Substitutions in a minibinder against a DUF1540 protein

An aspartate on one strand of the target lay where a loop and a helix of the starting binder converged, each offering it a tyrosine. The target was a DUF1540 domain-containing protein from Eubacteriales, and the binder was a helical miniprotein of 90 residues. Every structure and outcome here came from computation, and none was confirmed by experiment.

Target sequence: MPRLDCSVVNCRYNQDHGCTRDNISVGGAGANSTSETCCDSFEEKRSDTMTNSTKEPSLKVNIRCEAKKCMHNDDCTCRADGIDVGGSNACRCEQTACGTFCRK

Starting binder: GLSLEEYRRRYAERGAKIFAARGVNFPSIDEKLYPTPEMVEALVRANDRLQEILRAMPPDAPDEEFRRRAREVKDELYAELRRLKREAAQ

Predicted complex (target, then binder):
Amino acid sequence: MPRLDCSVVNCRYNQDHGCTRDNISVGGAGANSTSETCCDSFEEKRSDTMTNSTKEPSLKVNIRCEAKKCMHNDDCTCRADGIDVGGSNACRCEQTACGTFCRK
Amino acid sequence: GLSLEEYRRRYAERGAKIFAARGVNFPSIDEKLYPTPEMVEALVRANDRLQEILRAMPPDAPDEEFRRRAREVKDELYAELRRLKREAAQ
């Protein structure tokens, strides 16, 4: 499982640059660059009222990825040792991206 | 023709491919993620540092040693990028 460094601090699943989800999906079918990718699992952090549970953040996350032109993509699974996801002021998933995308 | 920004982007992309061949992933220059000149400069400096490290290593050095050195460089880069992003948000 790849390591994840996520700087999208406005994501509800972000904690200490980790992710509290077990799985994430990177979008951008047909992407030719980082800017055309996104984290499809992003949800904007809201003023929270009450939650019945929280998950601990993980440094390693299962990553599905639609960006098939990336050299790290293997059958829609990320084979990189780690990725970084950015978009620190994101309000929508399109404002996030996989910073590790590298075109074949 | 190619701008100076495009030459820097291509240089960084070449570095990233060399690092990936040795099992090290490295962030790309991207206007969406790294919109300020200071952030781009930080990325270029870290990329240069990794290329210098690789050039200085013996040809038969294990990839694990490069991965260890690269982790140190990347940790410093991400700390600097976090600082720069906070400053840009002011």

The binder's loop ran along the target, flanked by its first and third helices. Each round made substitutions in the parent, meaning the best design so far, and compared the variant with it.

Introduced into the binder in round 1, phenylalanine in place of Tyr78 gave a lower predicted affinity. This third-helix tyrosine had packed against the target's Asp5 and Asp84, the strand aspartate. Phenylalanine kept the ring and shed only the hydroxyl, yet the variant could not be placed confidently, a result the packing alone did not explain.

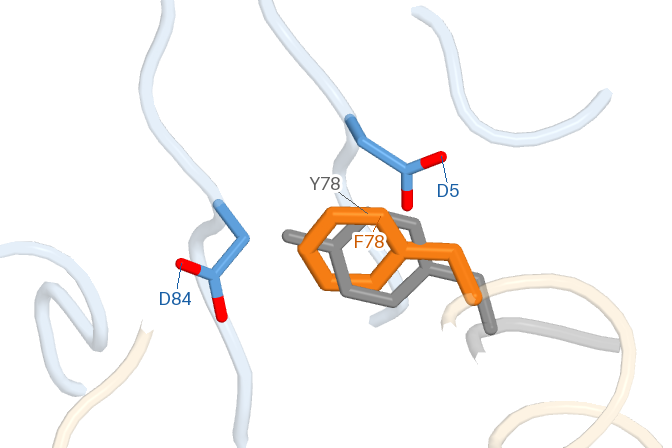
Phenylalanine in place of Tyr78 near Asp5 and Asp84, with the old side chain gray, the new one orange and target residues blue. In every panel, a dashed line is a polar contact in that particular model; some don't hold up in repeat predictions, and the text doesn't count them.

Per the model, binding moved downward in round 2, with alanine in place of Leu33. The loop leucine had rested on the target's Thr34, Gly86 and Ala97, and no reliable pose remained without it. A methyl group was probably too short to cover that patch.

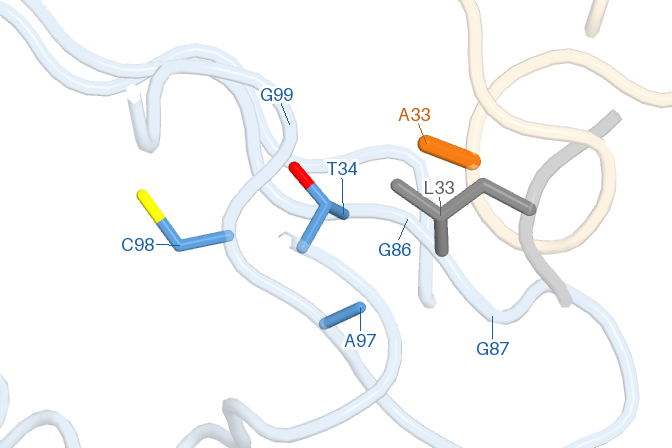
Alanine in place of Leu33, with the target's Thr34, Gly86 and Ala97.

In round 3, introducing tyrosine in place of Phe26 and phenylalanine in place of Tyr78 was predicted to lower binding. Loop residue Phe26 had only grazed the target's Thr100. The pose was again uncertain, so the added hydroxyl evidently did not make up for the change at position 78.

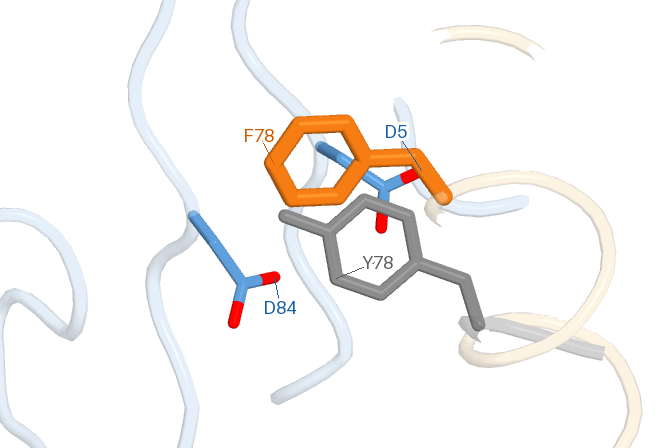
Phenylalanine in place of Tyr78, beside the target's Asp5 and Asp84.

Lysine in place of Tyr34, with phenylalanine in place of Tyr78, yielded a round 4 binder expected to grip less firmly than the parent. Tyr34 had hydrogen-bonded from the loop to the target's Asp84. Although lysine can pair with a carboxylate, no settled complex emerged to show such a pairing.

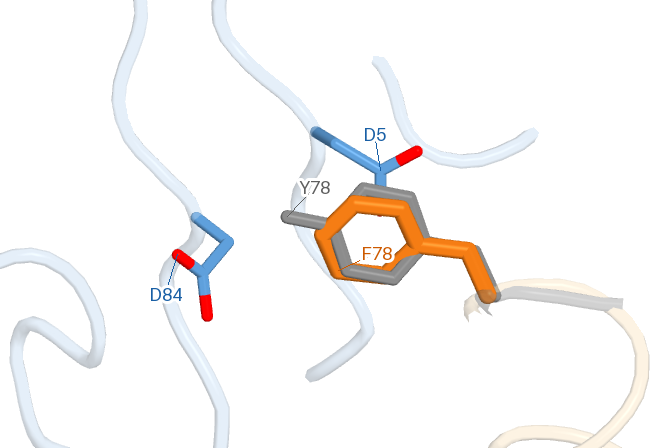
Phenylalanine in place of Tyr78, overlaid on the parent's pose by the target's Asp5 and Asp84.

Round 5 put tyrosine in place of Lys17 and histidine in place of Tyr34, and the computed affinity was compromised. Lys17, on the first helix, had leaned on the target's Cys102, while Tyr34 had reached its Asp84. With both changed and the docking doubtful, neither could be singled out.

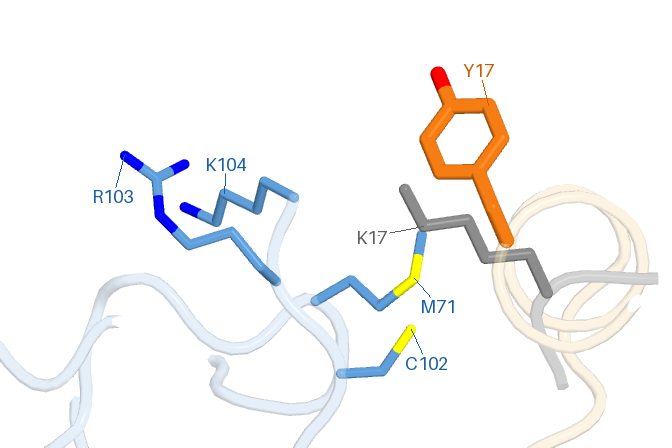
Tyrosine in place of Lys17, near the target's Met71 and Cys102.

After alanine in place of Pro27 and phenylalanine in place of Ser28 in round 6, modelled binding fell. In the loop, Pro27 had brushed the target's Asp84 and Gly99, and Ser28 had hydrogen-bonded to the backbone of its Gly99 and Phe101. The variant found no dependable position, perhaps because the loop had lost proline's stiffness or could not accommodate a ring.

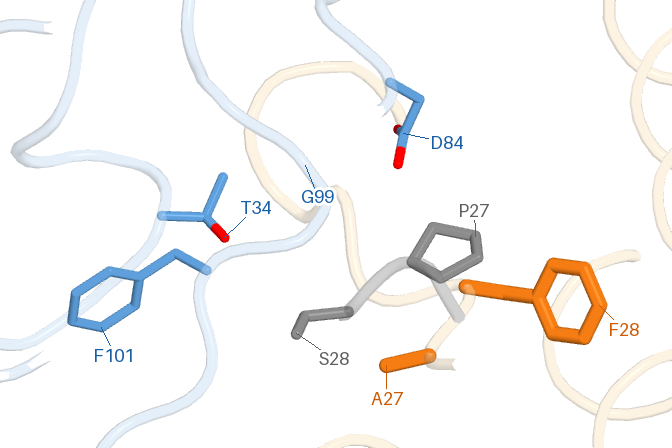
Alanine in place of Pro27 and phenylalanine in place of Ser28, overlaid on the parent's pose by the target's Thr34, Asp84, Gly99 and Phe101.

Introducing serine in place of Asn25 in round 7 was predicted to raise binding greatly. The loop asparagine had hydrogen-bonded to the backbone of the target's Gly82 and packed on that residue and Thr100. Serine kept the bond, packed on the target's His72 and engaged its Asp81 through both backbone and side chain. The shorter residue plausibly let the loop sit close enough for these bonds.

Farther along, the binder's Ser28 gained hydrogen bonds to the target's Thr34 and Gly99 backbone but released Phe101, and the binder's Lys32 lost its bonds to the target's Glu94 and Thr96. This variant became the parent.

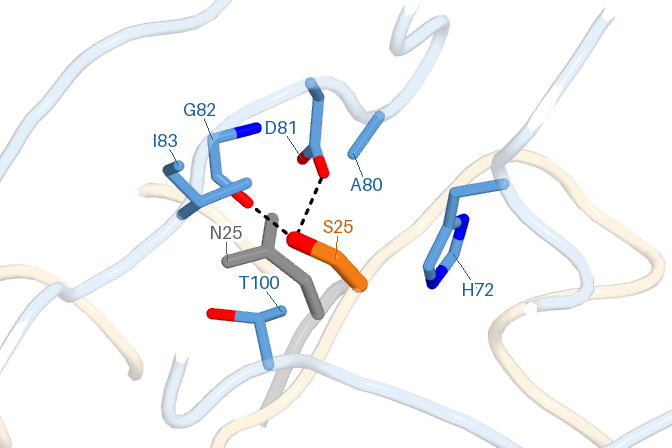
Serine in place of Asn25, among the target's His72, Asp81, Gly82 and Thr100.

Aspartate in place of Lys74 yielded, in round 8, a binder predicted to hold far less firmly. In the new parent, this third-helix lysine formed a salt bridge with the target's Asp81. Reversing the charge presumably set carboxylate against carboxylate, and the model could no longer seat the binder with confidence.

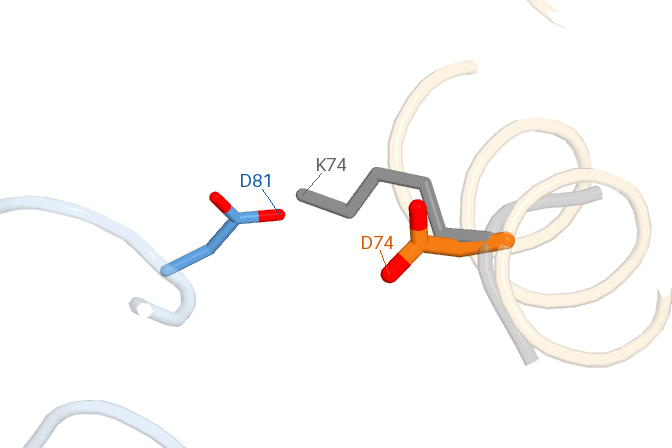
Aspartate in place of Lys74, overlaid on the parent's pose by the target's Asp81.

In round 9, tyrosine in place of Ser25 gave a severely compromised predicted affinity and no trustworthy pose. Tyrosine also carries a hydroxyl, but at the end of a large ring that probably could not fit where serine had met the target's His72, Asp81 and Gly82.

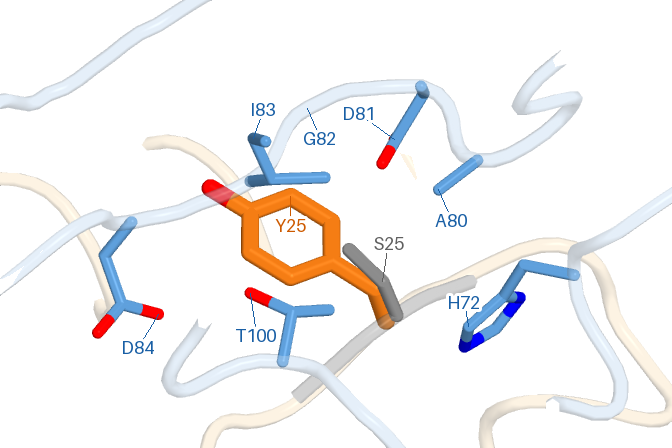
Tyrosine in place of Ser25, with the target's His72, Asp81 and Gly82.

Per the model, binding moved sharply downward in round 10, with isoleucine in place of Leu2 and proline in place of Glu13. Neither position touched the target steadily before or after, so contacts offered no explanation. Proline lacks the backbone hydrogen that a helix uses, and may have distorted the first helix.

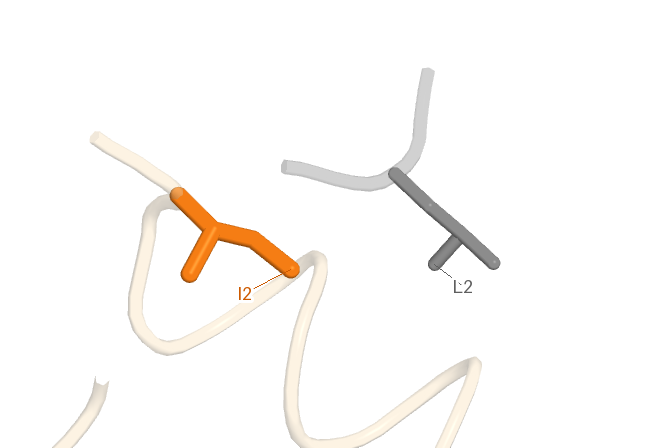
Isoleucine in place of Leu2, with the parent overlaid on the new pose and no target residue near enough to draw.

Introducing tyrosine in place of Phe26 and lysine in place of Tyr34 in round 11 left predicted binding about intact. Either ring at position 26 merely skimmed the target's Gly99 and Thr100. Lys34 gave up the tyrosine's bond to the target's Asp84 and found no lasting partner, while the binder's Asp30 and Lys32 gained hydrogen bonds to the backbone of the target's Ser35. The gains and loss seemed to cancel, and the parent was retained.

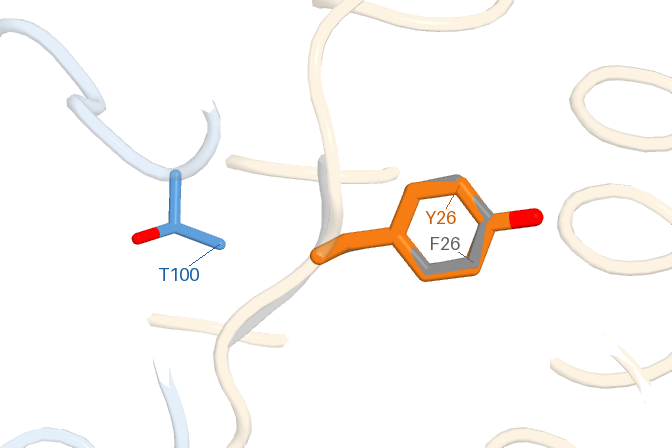
Tyrosine in place of Phe26, beside the target's Thr100.

In round 12, lysine in place of Tyr34 and phenylalanine in place of Tyr78 yielded a binder expected to grip more firmly. Both tyrosines had hydrogen-bonded to the target's Asp84 in this parent, and both bonds disappeared. Phe78 still packed on the target's Asp5 and Asp84, and Lys34 made no steady contact. The binder's Asp30 and Lys32 again bonded to the backbone of the target's Ser35, suggesting that the loop settled differently once Tyr34 was replaced.

Neither substitution was tested alone on this parent, so the credit belonged to the pair, which was carried forward. The same pair had lowered predicted binding in round 4, before Ser25 was present: its value depended on the background.

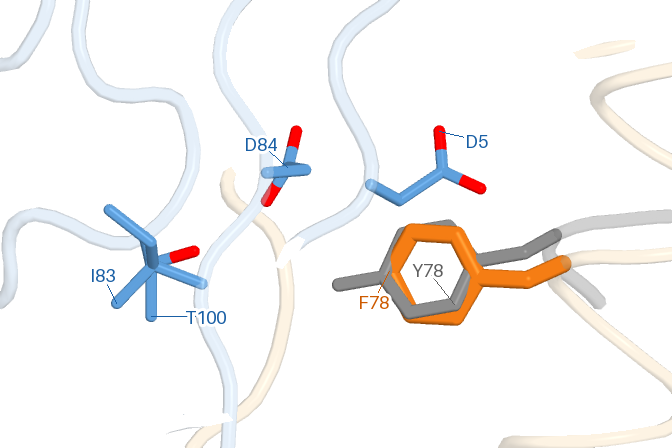
Phenylalanine in place of Tyr78, with the target's Asp5, Ile83, Asp84 and Thr100.

Round 13 introduced arginine in place of Lys32 and phenylalanine in place of Lys85, and computed affinity was greatly reduced. In this parent, loop residue Lys32 hydrogen-bonded to the backbone of the target's Ser35, Thr37, Glu94 and Thr96, and Lys85, on the third helix, bonded to the target's Ser7. The complex became uncertain. Arginine's broad tip may have fitted poorly, and phenylalanine's ring had no hydrogen bond donor to offer.

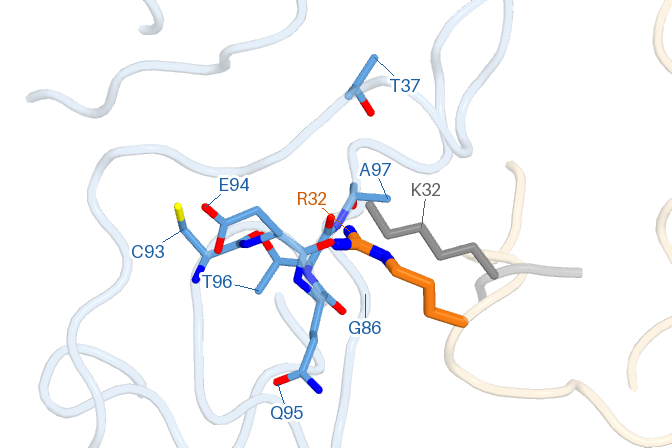
Arginine in place of Lys32, overlaid on the parent's pose by the target's Thr37, Glu94, Gln95 and Thr96.

With leucine in place of Ala16 and alanine in place of Lys32 in round 14, modelled binding dropped steeply. Ala16, on the first helix, had only just reached the target's Cys102. Removing the lysine's amine from its ring of backbone partners seemed the likelier reason that no clear pose survived, though the substitutions were not separated.

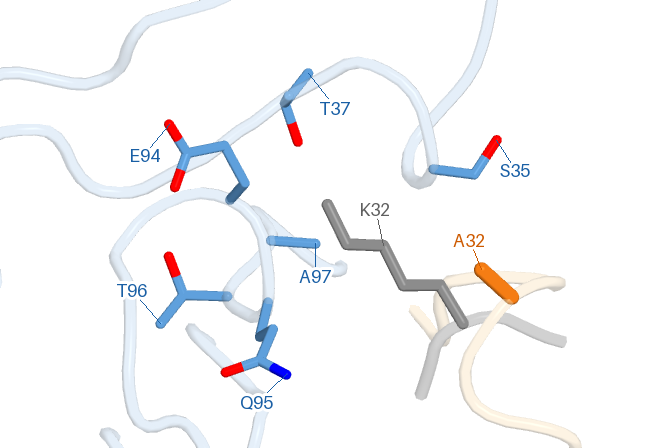
Alanine in place of Lys32, overlaid on the parent's pose by the target's Ser35, Thr37, Glu94 and Thr96.

Introducing leucine in place of Lys32 and threonine in place of Arg82 in round 15 was predicted to weaken binding greatly. Arg82, on the third helix, had formed a salt bridge with the target's Asp5 and packed on its His17. Leucine could mimic lysine's hydrocarbon stem but not its amine, and threonine was short and uncharged. Either loss might have accounted for the unresolved docking.

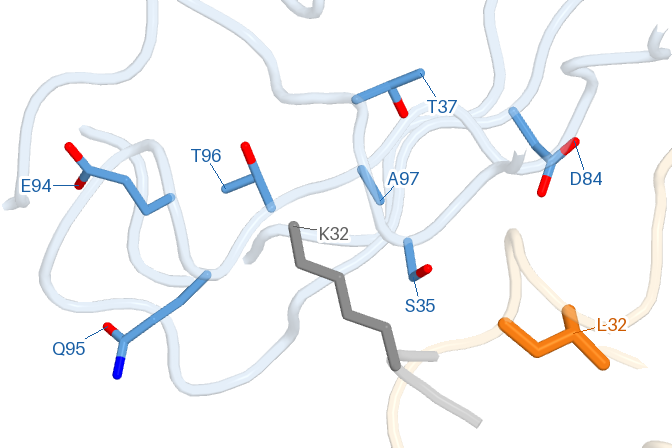
Leucine in place of Lys32, overlaid on the parent's pose by the target's Ser35, Thr37, Glu94 and Thr96.

Glutamine in place of Ser25 and asparagine in place of Arg82 yielded a round 16 binder predicted to grip far more loosely, with no convincing placement. Glutamine may have been too long for serine's niche by the target's Asp81, and neutral asparagine could not renew the salt bridge to its Asp5.

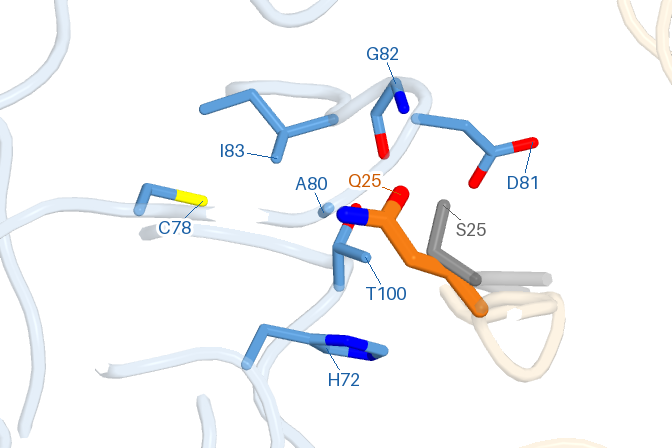
Glutamine in place of Ser25, overlaid on the parent's pose by the target's His72, Asp81 and Gly82.

Introduced in round 17, arginine in place of Lys74 gave a much lower predicted affinity. The salt bridge to the target's Asp81 persisted, the binder's Arg86 gained one with the target's Asp16, and the binder's Arg71 no longer lay near the like-charged target Arg3. However, Phe78 stopped packing on the target's Asp5. The bulkier group may have shifted the third helix, but these contacts did not explain so large a fall.

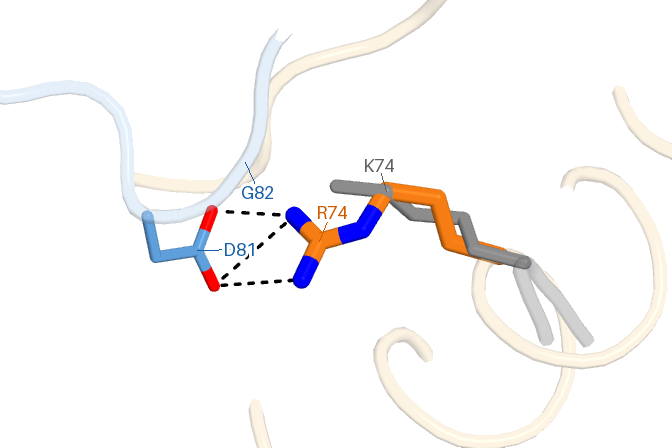
Arginine in place of Lys74, with the target's Asp81 and Gly82.

Per the model, binding moved far downward in round 18, after leucine in place of Ala16 and arginine in place of Lys32. Leu16 only grazed the target's Phe101 and Cys102. Arg32 kept backbone bonds to the target's Ser35 and Glu94 but lost those to Thr37 and Thr96, along with packing on Gln95 and Ala97. The binder's Asp30 also let go of Ser35. The site appeared to suit a compact amine better than a flat guanidinium, although Leu16 could have contributed.

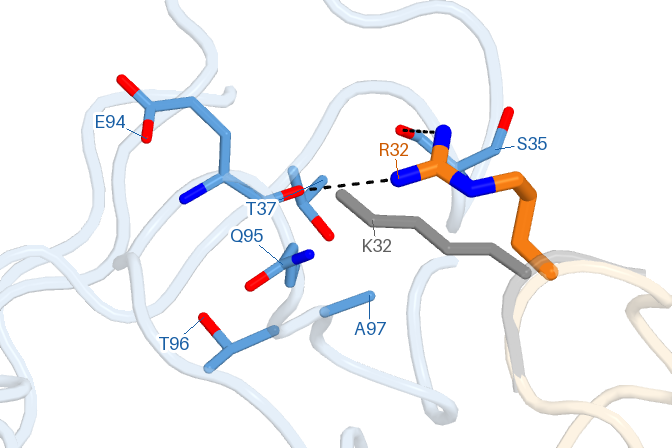
Arginine in place of Lys32, among the target's Ser35, Thr37, Glu94 and Thr96.

In round 19, introducing arginine in place of Lys74 and glutamate in place of Arg82 was expected to lower binding drastically, and the pose was unreliable. The original residues had bridged to the target's Asp81 and Asp5, respectively. Glutamate probably repelled Asp5, but Arg74 alone had already been costly in the model.

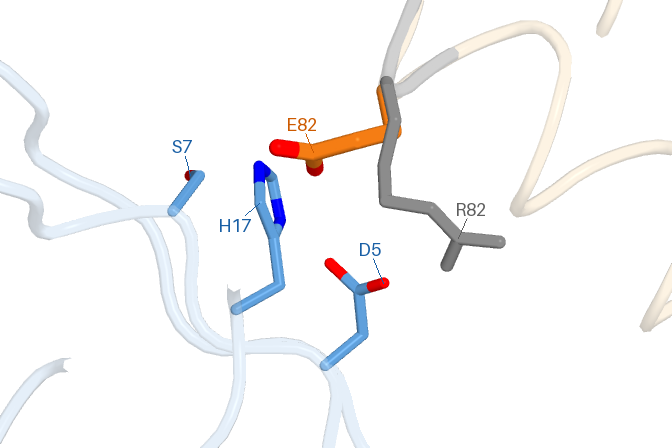
Glutamate in place of Arg82, overlaid on the parent's pose by the target's Asp5, Ser7 and His17.

The best design was that of round 12, carrying serine in place of Asn25, lysine in place of Tyr34 and phenylalanine in place of Tyr78. Its interface was modelled with confidence, and its predicted binding was far better than at the start.

Final binder: GLSLEEYRRRYAERGAKIFAARGVSFPSIDEKLKPTPEMVEALVRANDRLQEILRAMPPDAPDEEFRRRAREVKDELFAELRRLKREAAQ

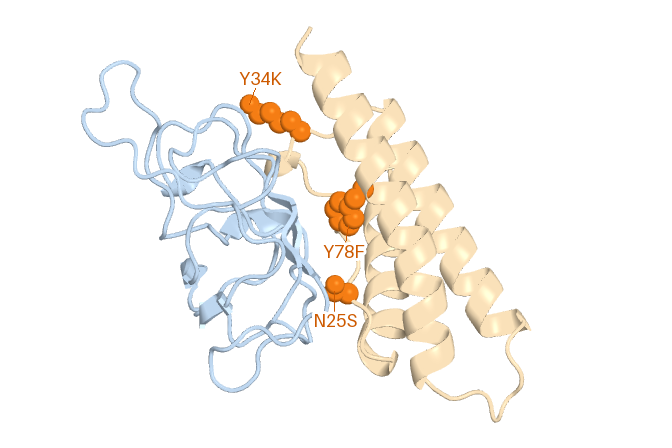
The whole final complex, with the target pale blue, the binder pale orange and the side chains that differ from the start as orange spheres.

The predictions favored a binder loop fitted closely to the target's backbone. Position 25 did best with a small hydrogen-bonding serine beside the target's Asp81 and Gly82. Position 32 favored lysine among the backbone groups of the target's Ser35, Thr37, Glu94 and Thr96, though it was only ever changed alongside another residue. The binder's Ser28 and Asp30 added hydrogen bonds, Leu33 supplied hydrophobic bulk, and Lys17 and Ala20 rested on the target's Met71.

On the third helix, the predictions favored positive charges facing the target's aspartates: lysine specifically at 74 for Asp81, and arginine at 82 for Asp5, with Lys85 reaching the target's Ser7. Phenylalanine at 78, packed on the target's Asp5 and Asp84, was favored together with Lys34 once Ser25 was present, so tyrosine hydrogen bonds to Asp84 were dispensable in that setting. The models argued against bulk at 25, a truncated side chain at 33, acids at 74 or 82, probably proline within the first helix, and treating arginine as interchangeable with lysine.